# Side-chain swaps in a minibinder for glycine cleavage system H protein

The target is a bacterial glycine cleavage system H protein, the lipoyl-bearing carrier that shuttles intermediates during glycine breakdown. The site spans strands, loops and a bit of helix, and mixes hydrophobic side chains with acidic ones.

Target sequence: MKKFSKEHQWIEVAGDKGRMGITKYAAEQLGDIVYLELPSVGEQTTAGEPMALVESVKSTSDIYAPVSGEVLEVNEALGDAPELLNGNPEGDAWIAKLKLDHPGELDDLMTEEEYLAFVKEAN

Starting binder sequence: SSPRHQRRQQRILRKAVRRLIRIVQKILASAAAGNQGKVRAFSAELDRKAAEGAGKLDAKHRRKLLGVKRRQDKVVERQIKALQ

Predicted starting complex, target first:
């Protein structure tokens, strides 16, 4: 199951675990990404609060947690090559894997269809 | 290294990265305006400020800053070429 936030994060969930990142739209809006602060493994996230920081040549942006949970894994490749987020942000350039504390929070997120409509209206 | 040391290094790194981003924005704005003198001046400033920031950082965070500088240099080169 894949869900989307209004802050342009995605989460792909299987059981009580999910992997998350930024959407293709977010990566496009940021432009050339030069720096990423990854969360720490073992860190607790809170839905809607910052969990990472991304910087491009245009701007600094927080990356918000789509759900509350524990960081199980981070994509270490992004530490050395944050520009991978401009290439495949919804695939190989995932940011973190989370254990979900509150699966019901997924109901506050958009489906892919809803998200695509949301992005289209904002443009 | 200690948690306190890591937090201080992270703060220094973040400030250095933001300073470099502001200089890159000046380079690109100057290039778009056709002001090659300012392009050269801000490019030299970018190099100096990257070196200054790197000097304040431990090896781990220095590597990250120099990575940012490398990526910024590539972006600047590409975007200036696109204006030609």

The 84-residue binder meets the site with helices 1 and 3. Each variant is made from, and compared with, the best design so far, called the template. However plausible they seem, all structures and binding effects here are computed, not measured.

## Arginine in place of Gln79

Gln79, on binder helix 3, only grazes the target's Asp32. What does arginine do beside this acid?

Prediction: The swap is expected to reduce affinity sharply. No reliable binding pose emerges, so contacts cannot explain the loss. The template stays.

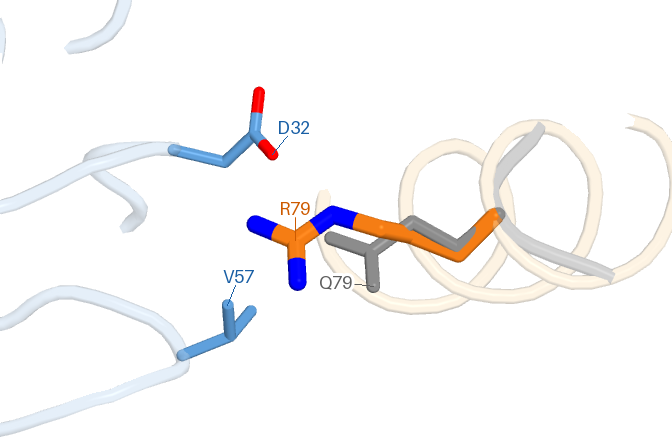
Arginine in place of Gln79, overlaid on the template's pose, with the old side chain gray, the new one orange and target Asp32 and Val57 blue. These views use one predicted model apiece and draw its polar contacts as dashes; the discussion ignores those that don't recur across predictions.

## Tyrosine in place of Gln72

Binder Gln72, also on helix 3, rests against target Val34. How does an aromatic ring fare here?

Prediction: A large reduction in affinity is expected, so glutamine stays. Tyrosine reaches target Val34 and Val57, but binder Ile21 loses contact with target Glu55. The rigid ring may be too bulky to let both helices settle.

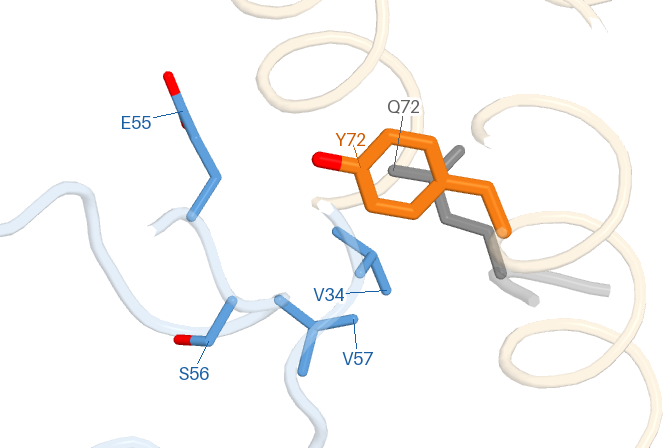
Tyrosine in place of Gln72, near target Val34, Glu55 and Val57.

## Leucine in place of Arg71

On helix 3, binder Arg71 hydrogen-bonds to the target backbone at Val34 and Asp80, lies against Val34 and Pro82, and forms a salt bridge with Glu83. What follows from trading it for leucine?

Prediction: This swap is expected to enhance affinity, and the variant becomes the template. Leucine nestles against target Val34, Pro82 and Glu83, while binder Ile21 gains contact with target Val34. A snug hydrophobic fit apparently outweighs the lost polar bonds.

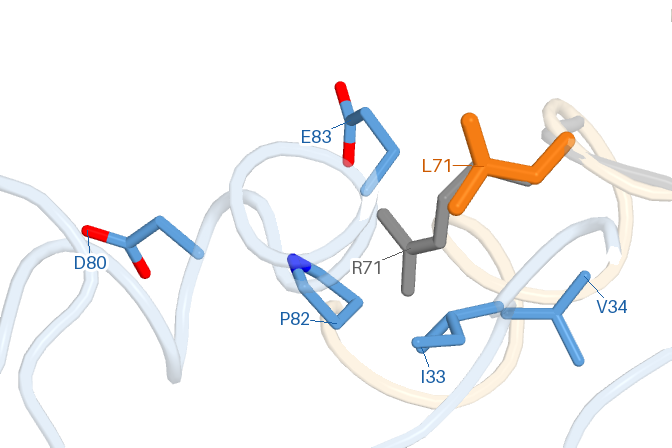
Leucine in place of Arg71, near target Val34, Asp80, Pro82 and Glu83.

## Leucine in place of Gln10, alanine in place of Leu71

Gln10, on binder helix 1, hydrogen-bonds to target Tyr35 and Glu37, and binder Leu71 covers target Val34, Pro82 and Glu83. What if they become leucine and alanine, respectively?

Prediction: Together the swaps are expected to reduce affinity greatly, and neither is kept. The pose becomes uncertain. Lost hydrogen bonds, lost hydrophobic bulk or both could be responsible.

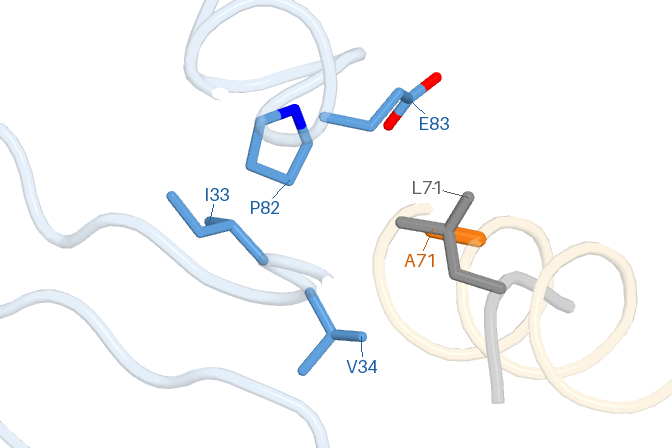
Alanine in place of Leu71, near target Val34, Pro82 and Glu83.

## Asparagine in place of Arg18

Binder Arg18 makes a salt bridge from helix 1 to target Glu55. How does a shorter, neutral amide compare?

Prediction: Affinity is expected to fall steeply, so arginine stays. The variant has no dependable pose, perhaps because asparagine lacks both the charge and the reach to pair with the glutamate.

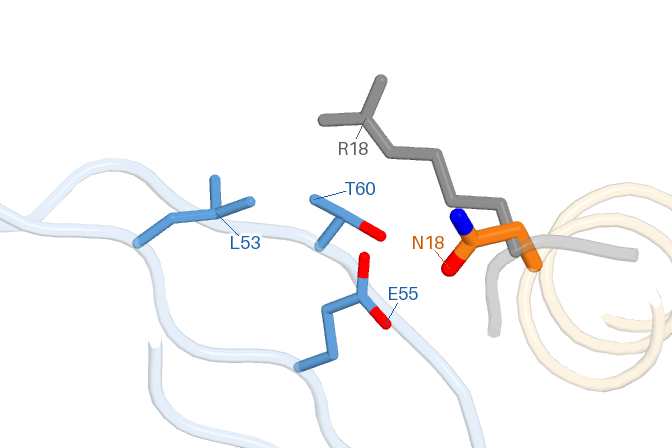
Asparagine in place of Arg18, near target Leu53, Glu55 and Thr60.

## Glutamine in place of Ile21

Ile21, on binder helix 1, touches target Val34, Glu55 and Val57. What happens with polar glutamine here?

Prediction: Glutamine is expected to reduce affinity severely and is dropped. No clear pose is found. Burying an amide between valines probably costs hydrogen bonds to water that the site cannot repay.

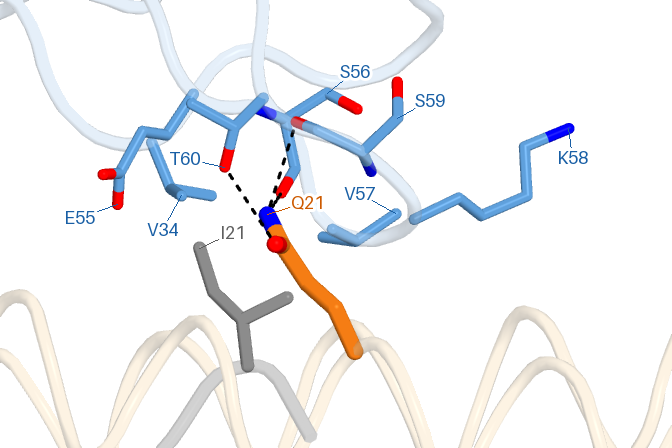
Glutamine in place of Ile21, near target Val34, Glu55 and Val57.

## Methionine in place of Ile12, arginine in place of Gln79

Binder Ile12, on helix 1, has no lasting target contact, and binder Gln79 just brushes target Asp32. What do methionine and arginine do together?

Prediction: The pair is expected to enhance affinity, and both enter the template. Binder Arg79 forms a salt bridge with target Asp32, while the methionine makes no steady contact. The bridge is a tempting explanation, but the same arginine fares badly alone in the starting design. Binder Met12, Leu71 or both may alter its setting, so neither new swap earns sole credit.

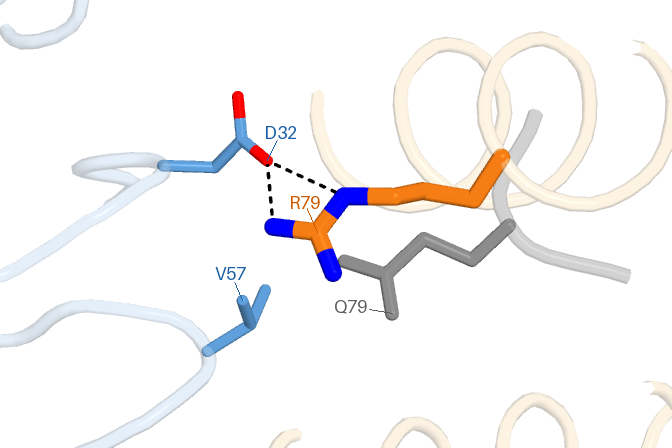
Arginine in place of Gln79, near target Asp32 and Val57.

## Lysine in place of Arg18, leucine in place of Val24

On helix 1, binder Arg18 pairs with target Glu55, and binder Val24 touches target Val57. What comes of two chemically conservative swaps?

Prediction: They are expected to reduce affinity substantially, and the template stands. Lysine touches target Glu55 without a salt bridge. Leucine still meets target Val57, but binder Ile21 no longer does. Either the missing bridge or crowding by leucine could account for the loss.

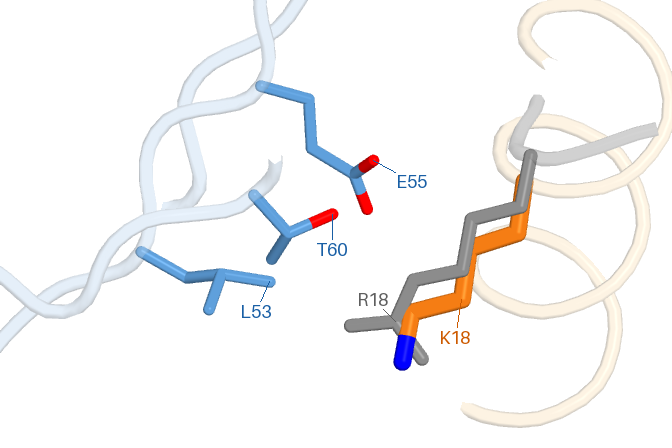
Lysine in place of Arg18, near target Leu53, Glu55 and Thr60.

## Methionine in place of Ile21

Binder Ile21 sits against target Val34, Glu55 and Val57. How does a longer, unbranched hydrophobic side chain do?

Prediction: Reduced affinity is expected, so isoleucine remains. Methionine keeps target Val57 and reaches Ser59, but leaves Val34 and Glu55. It costs less than glutamine does, suggesting that both nonpolar character and shape matter here.

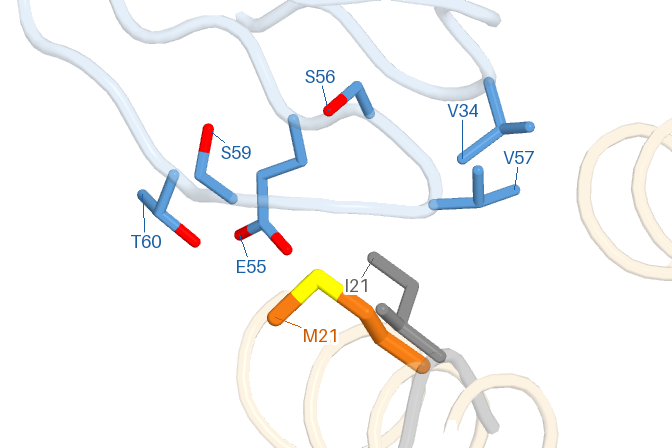
Methionine in place of Ile21, near target Val34, Glu55, Val57 and Ser59.

## Valine in place of Arg14, phenylalanine in place of Leu71

Arg14, on binder helix 1, forms a salt bridge with target Glu37 and leans on Leu53. Binder Leu71 meets target Val34, Pro82 and Glu83. What if the first shrinks to valine and the second grows to phenylalanine?

Prediction: This variant is expected to reduce affinity sharply and is set aside. With no trustworthy pose, the removal of a charge pair cannot be separated from a possibly oversized ring.

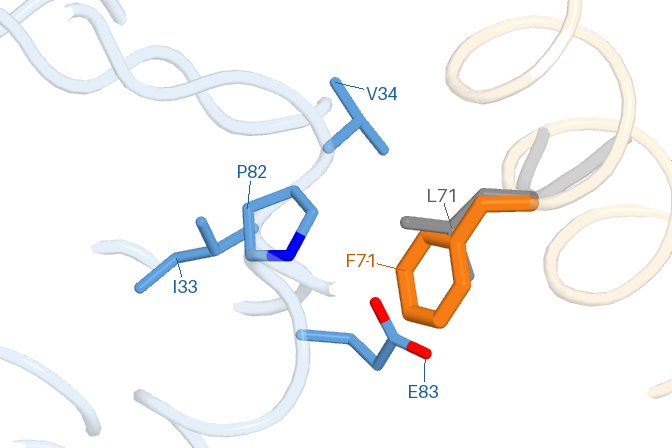
Phenylalanine in place of Leu71, overlaid on the template's pose near target Val34, Pro82 and Glu83.

## Lysine in place of Arg63

Binder Arg63, on helix 3, makes no consistent contact with the target. What does lysine change?

Prediction: Affinity is expected to stay about the same, and the template keeps arginine. Lysine also finds no steady partner and preserves the charge, which probably explains the indifference.

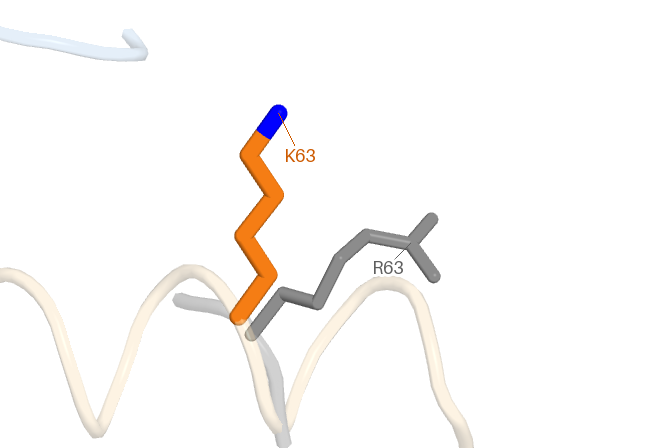
Lysine in place of Arg63, with no target residue near enough to draw.

## Valine in place of Leu13

Leu13, on binder helix 1, lies against target Tyr35. How does the smaller valine compare?

Prediction: The swap is expected to leave affinity essentially unchanged and is not adopted. Valine still touches target Tyr35, though binder Gln10 loses its hydrogen bond to that residue. Either aliphatic side chain seems adequate.

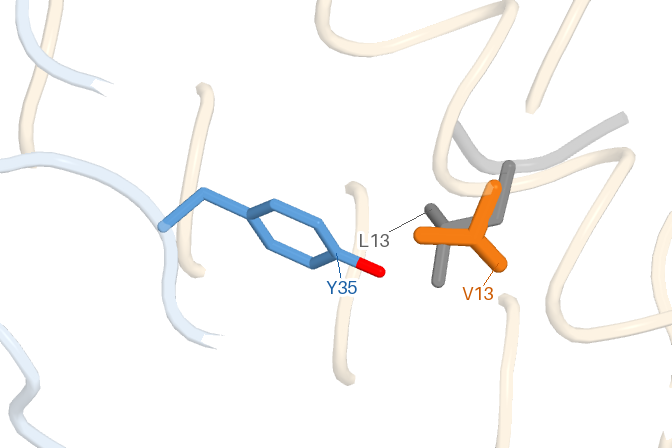
Valine in place of Leu13, beside target Tyr35.

## Tyrosine in place of Lys64

Binder Lys64, on helix 3, has no regular partner on the target. What happens when it becomes tyrosine?

Prediction: A large drop in affinity is expected, and lysine stays. The variant cannot be placed reliably on the target, and the contacts offer no explanation.

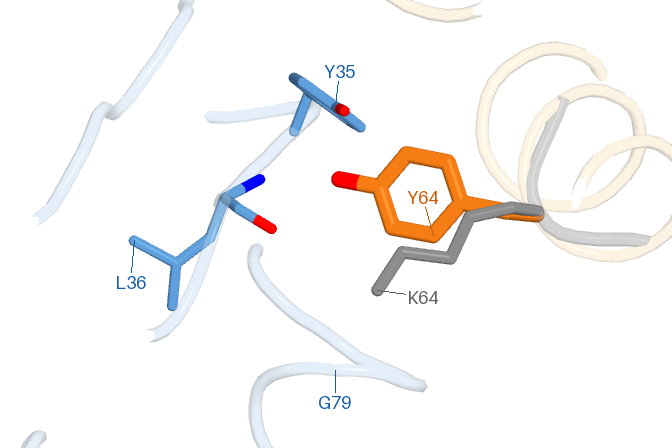
Tyrosine in place of Lys64, overlaid on the template's pose near target Tyr35, Leu36 and Gly79.

## Leucine in place of Gln72

In the current template, binder Gln72 only skims target Val34. What does leucine do in this spot?

Prediction: Leucine is expected to enhance affinity and joins the template. It makes fuller contact with target Val34, although binder Ile21 loses target Glu55 and binder Val24 loses target Val57. A medium-sized aliphatic group likely suits the valine better than an amide or a broad ring.

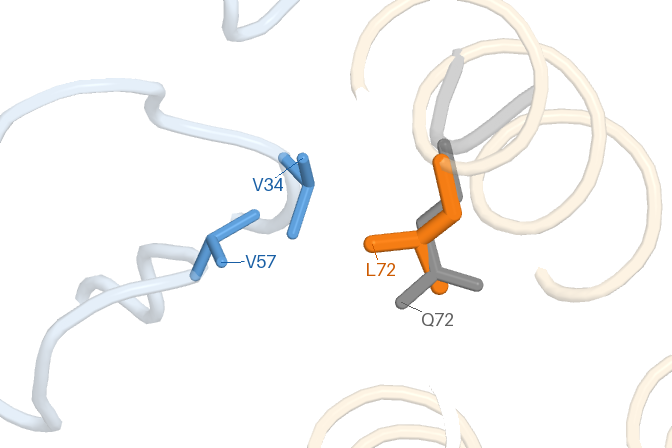
Leucine in place of Gln72, near target Val34 and Val57.

## Proline in place of Leu71

From within helix 3, binder Leu71 contacts target Val34, Pro82 and Glu83. How does proline fare?

Prediction: It is expected to reduce affinity greatly, so leucine is retained. Proline keeps only a glancing contact with target Val34. Lacking a backbone amide hydrogen, it may also distort the helix.

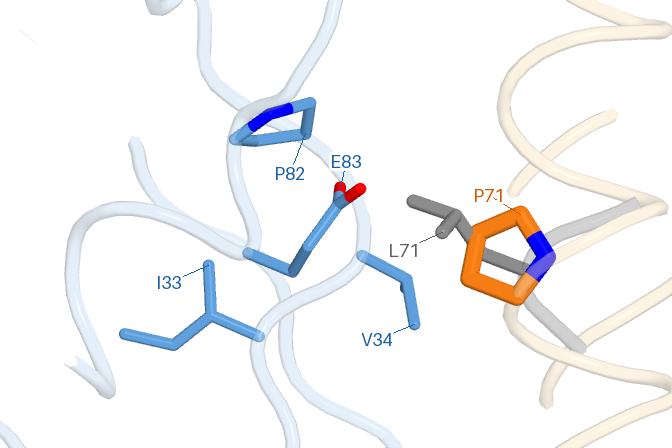
Proline in place of Leu71, near target Val34, Pro82 and Glu83.

## Leucine in place of Val68

Val68, on binder helix 3, sits against target Val34 and Tyr35. What does a side chain one carbon larger bring?

Prediction: The swap is expected to reduce affinity, and valine stays. Leucine keeps target Val34 but loses Tyr35, and binder Gln10, Arg18 and Leu71 lose packing against target Glu37, Glu55 and Pro82, respectively. Such scattered losses suggest that the extra length shifts the whole binder.

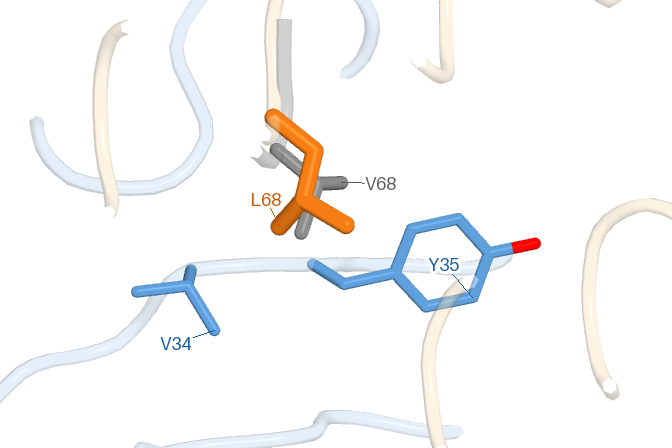
Leucine in place of Val68, near target Val34 and Tyr35.

## Leucine in place of Gln25, methionine in place of Leu72

Gln25, on binder helix 1, hydrogen-bonds to the backbone of target Val57, while binder Leu72 rests on target Val34. What if they become leucine and methionine, respectively?

Prediction: Lower affinity is expected, and neither swap is kept. The new leucine cannot make the hydrogen bond and hardly reaches target Val57. Methionine holds target Val34, but binder Val68 and Val75 lose target Val34 and Val57, respectively. Either swap could be at fault.

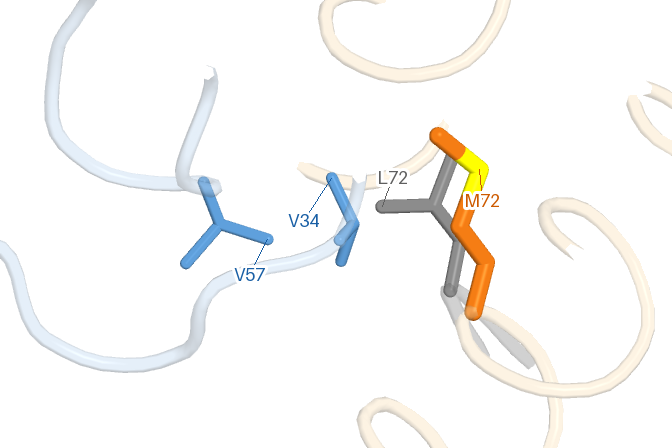
Methionine in place of Leu72, near target Val34 and Val57.

## What this target wants from a binder

The best design carries methionine in place of Ile12, leucine in place of both Arg71 and Gln72, and arginine in place of Gln79. Its interface is modelled with confidence, and its predicted affinity is far above that of the start.

Final binder sequence: SSPRHQRRQQRMLRKAVRRLIRIVQKILASAAAGNQGKVRAFSAELDRKAAEGAGKLDAKHRRKLLGVKRLLDKVVERRIKALQ

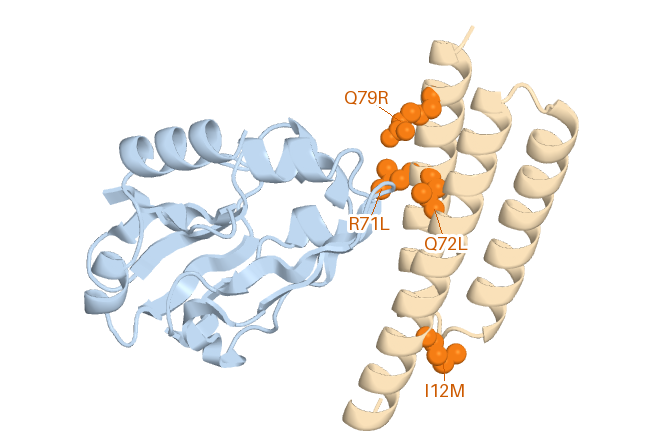
The final complex, with the target pale blue, the binder pale orange and the side chains that differ from the start as orange spheres.

The predictions favor a closely fitted aliphatic center around target Val34, Tyr35 and Val57. The binder supplies it with isoleucine at 21, valine at 68 and leucines at 71 and 72, supported by Val17, Val75 and either leucine or valine at 13.

Around that center, they favor arginines facing acids: binder Arg14 with target Glu37, binder Arg18 with target Glu55, and binder Arg78 and Arg79 with target Asp32, although Arg79 succeeds only in designs that also carry Met12 and Leu71. Binder Gln10 and Gln25 add hydrogen bonds to target Glu37 and the Val57 backbone, respectively.

On the binder, the predictions argue against tyrosine at 64 or 72, glutamine or methionine at 21, leucine at 68, proline at 71 and a short, neutral side chain at 18. At the center of this site, size and shape appear to count as much as hydrophobicity.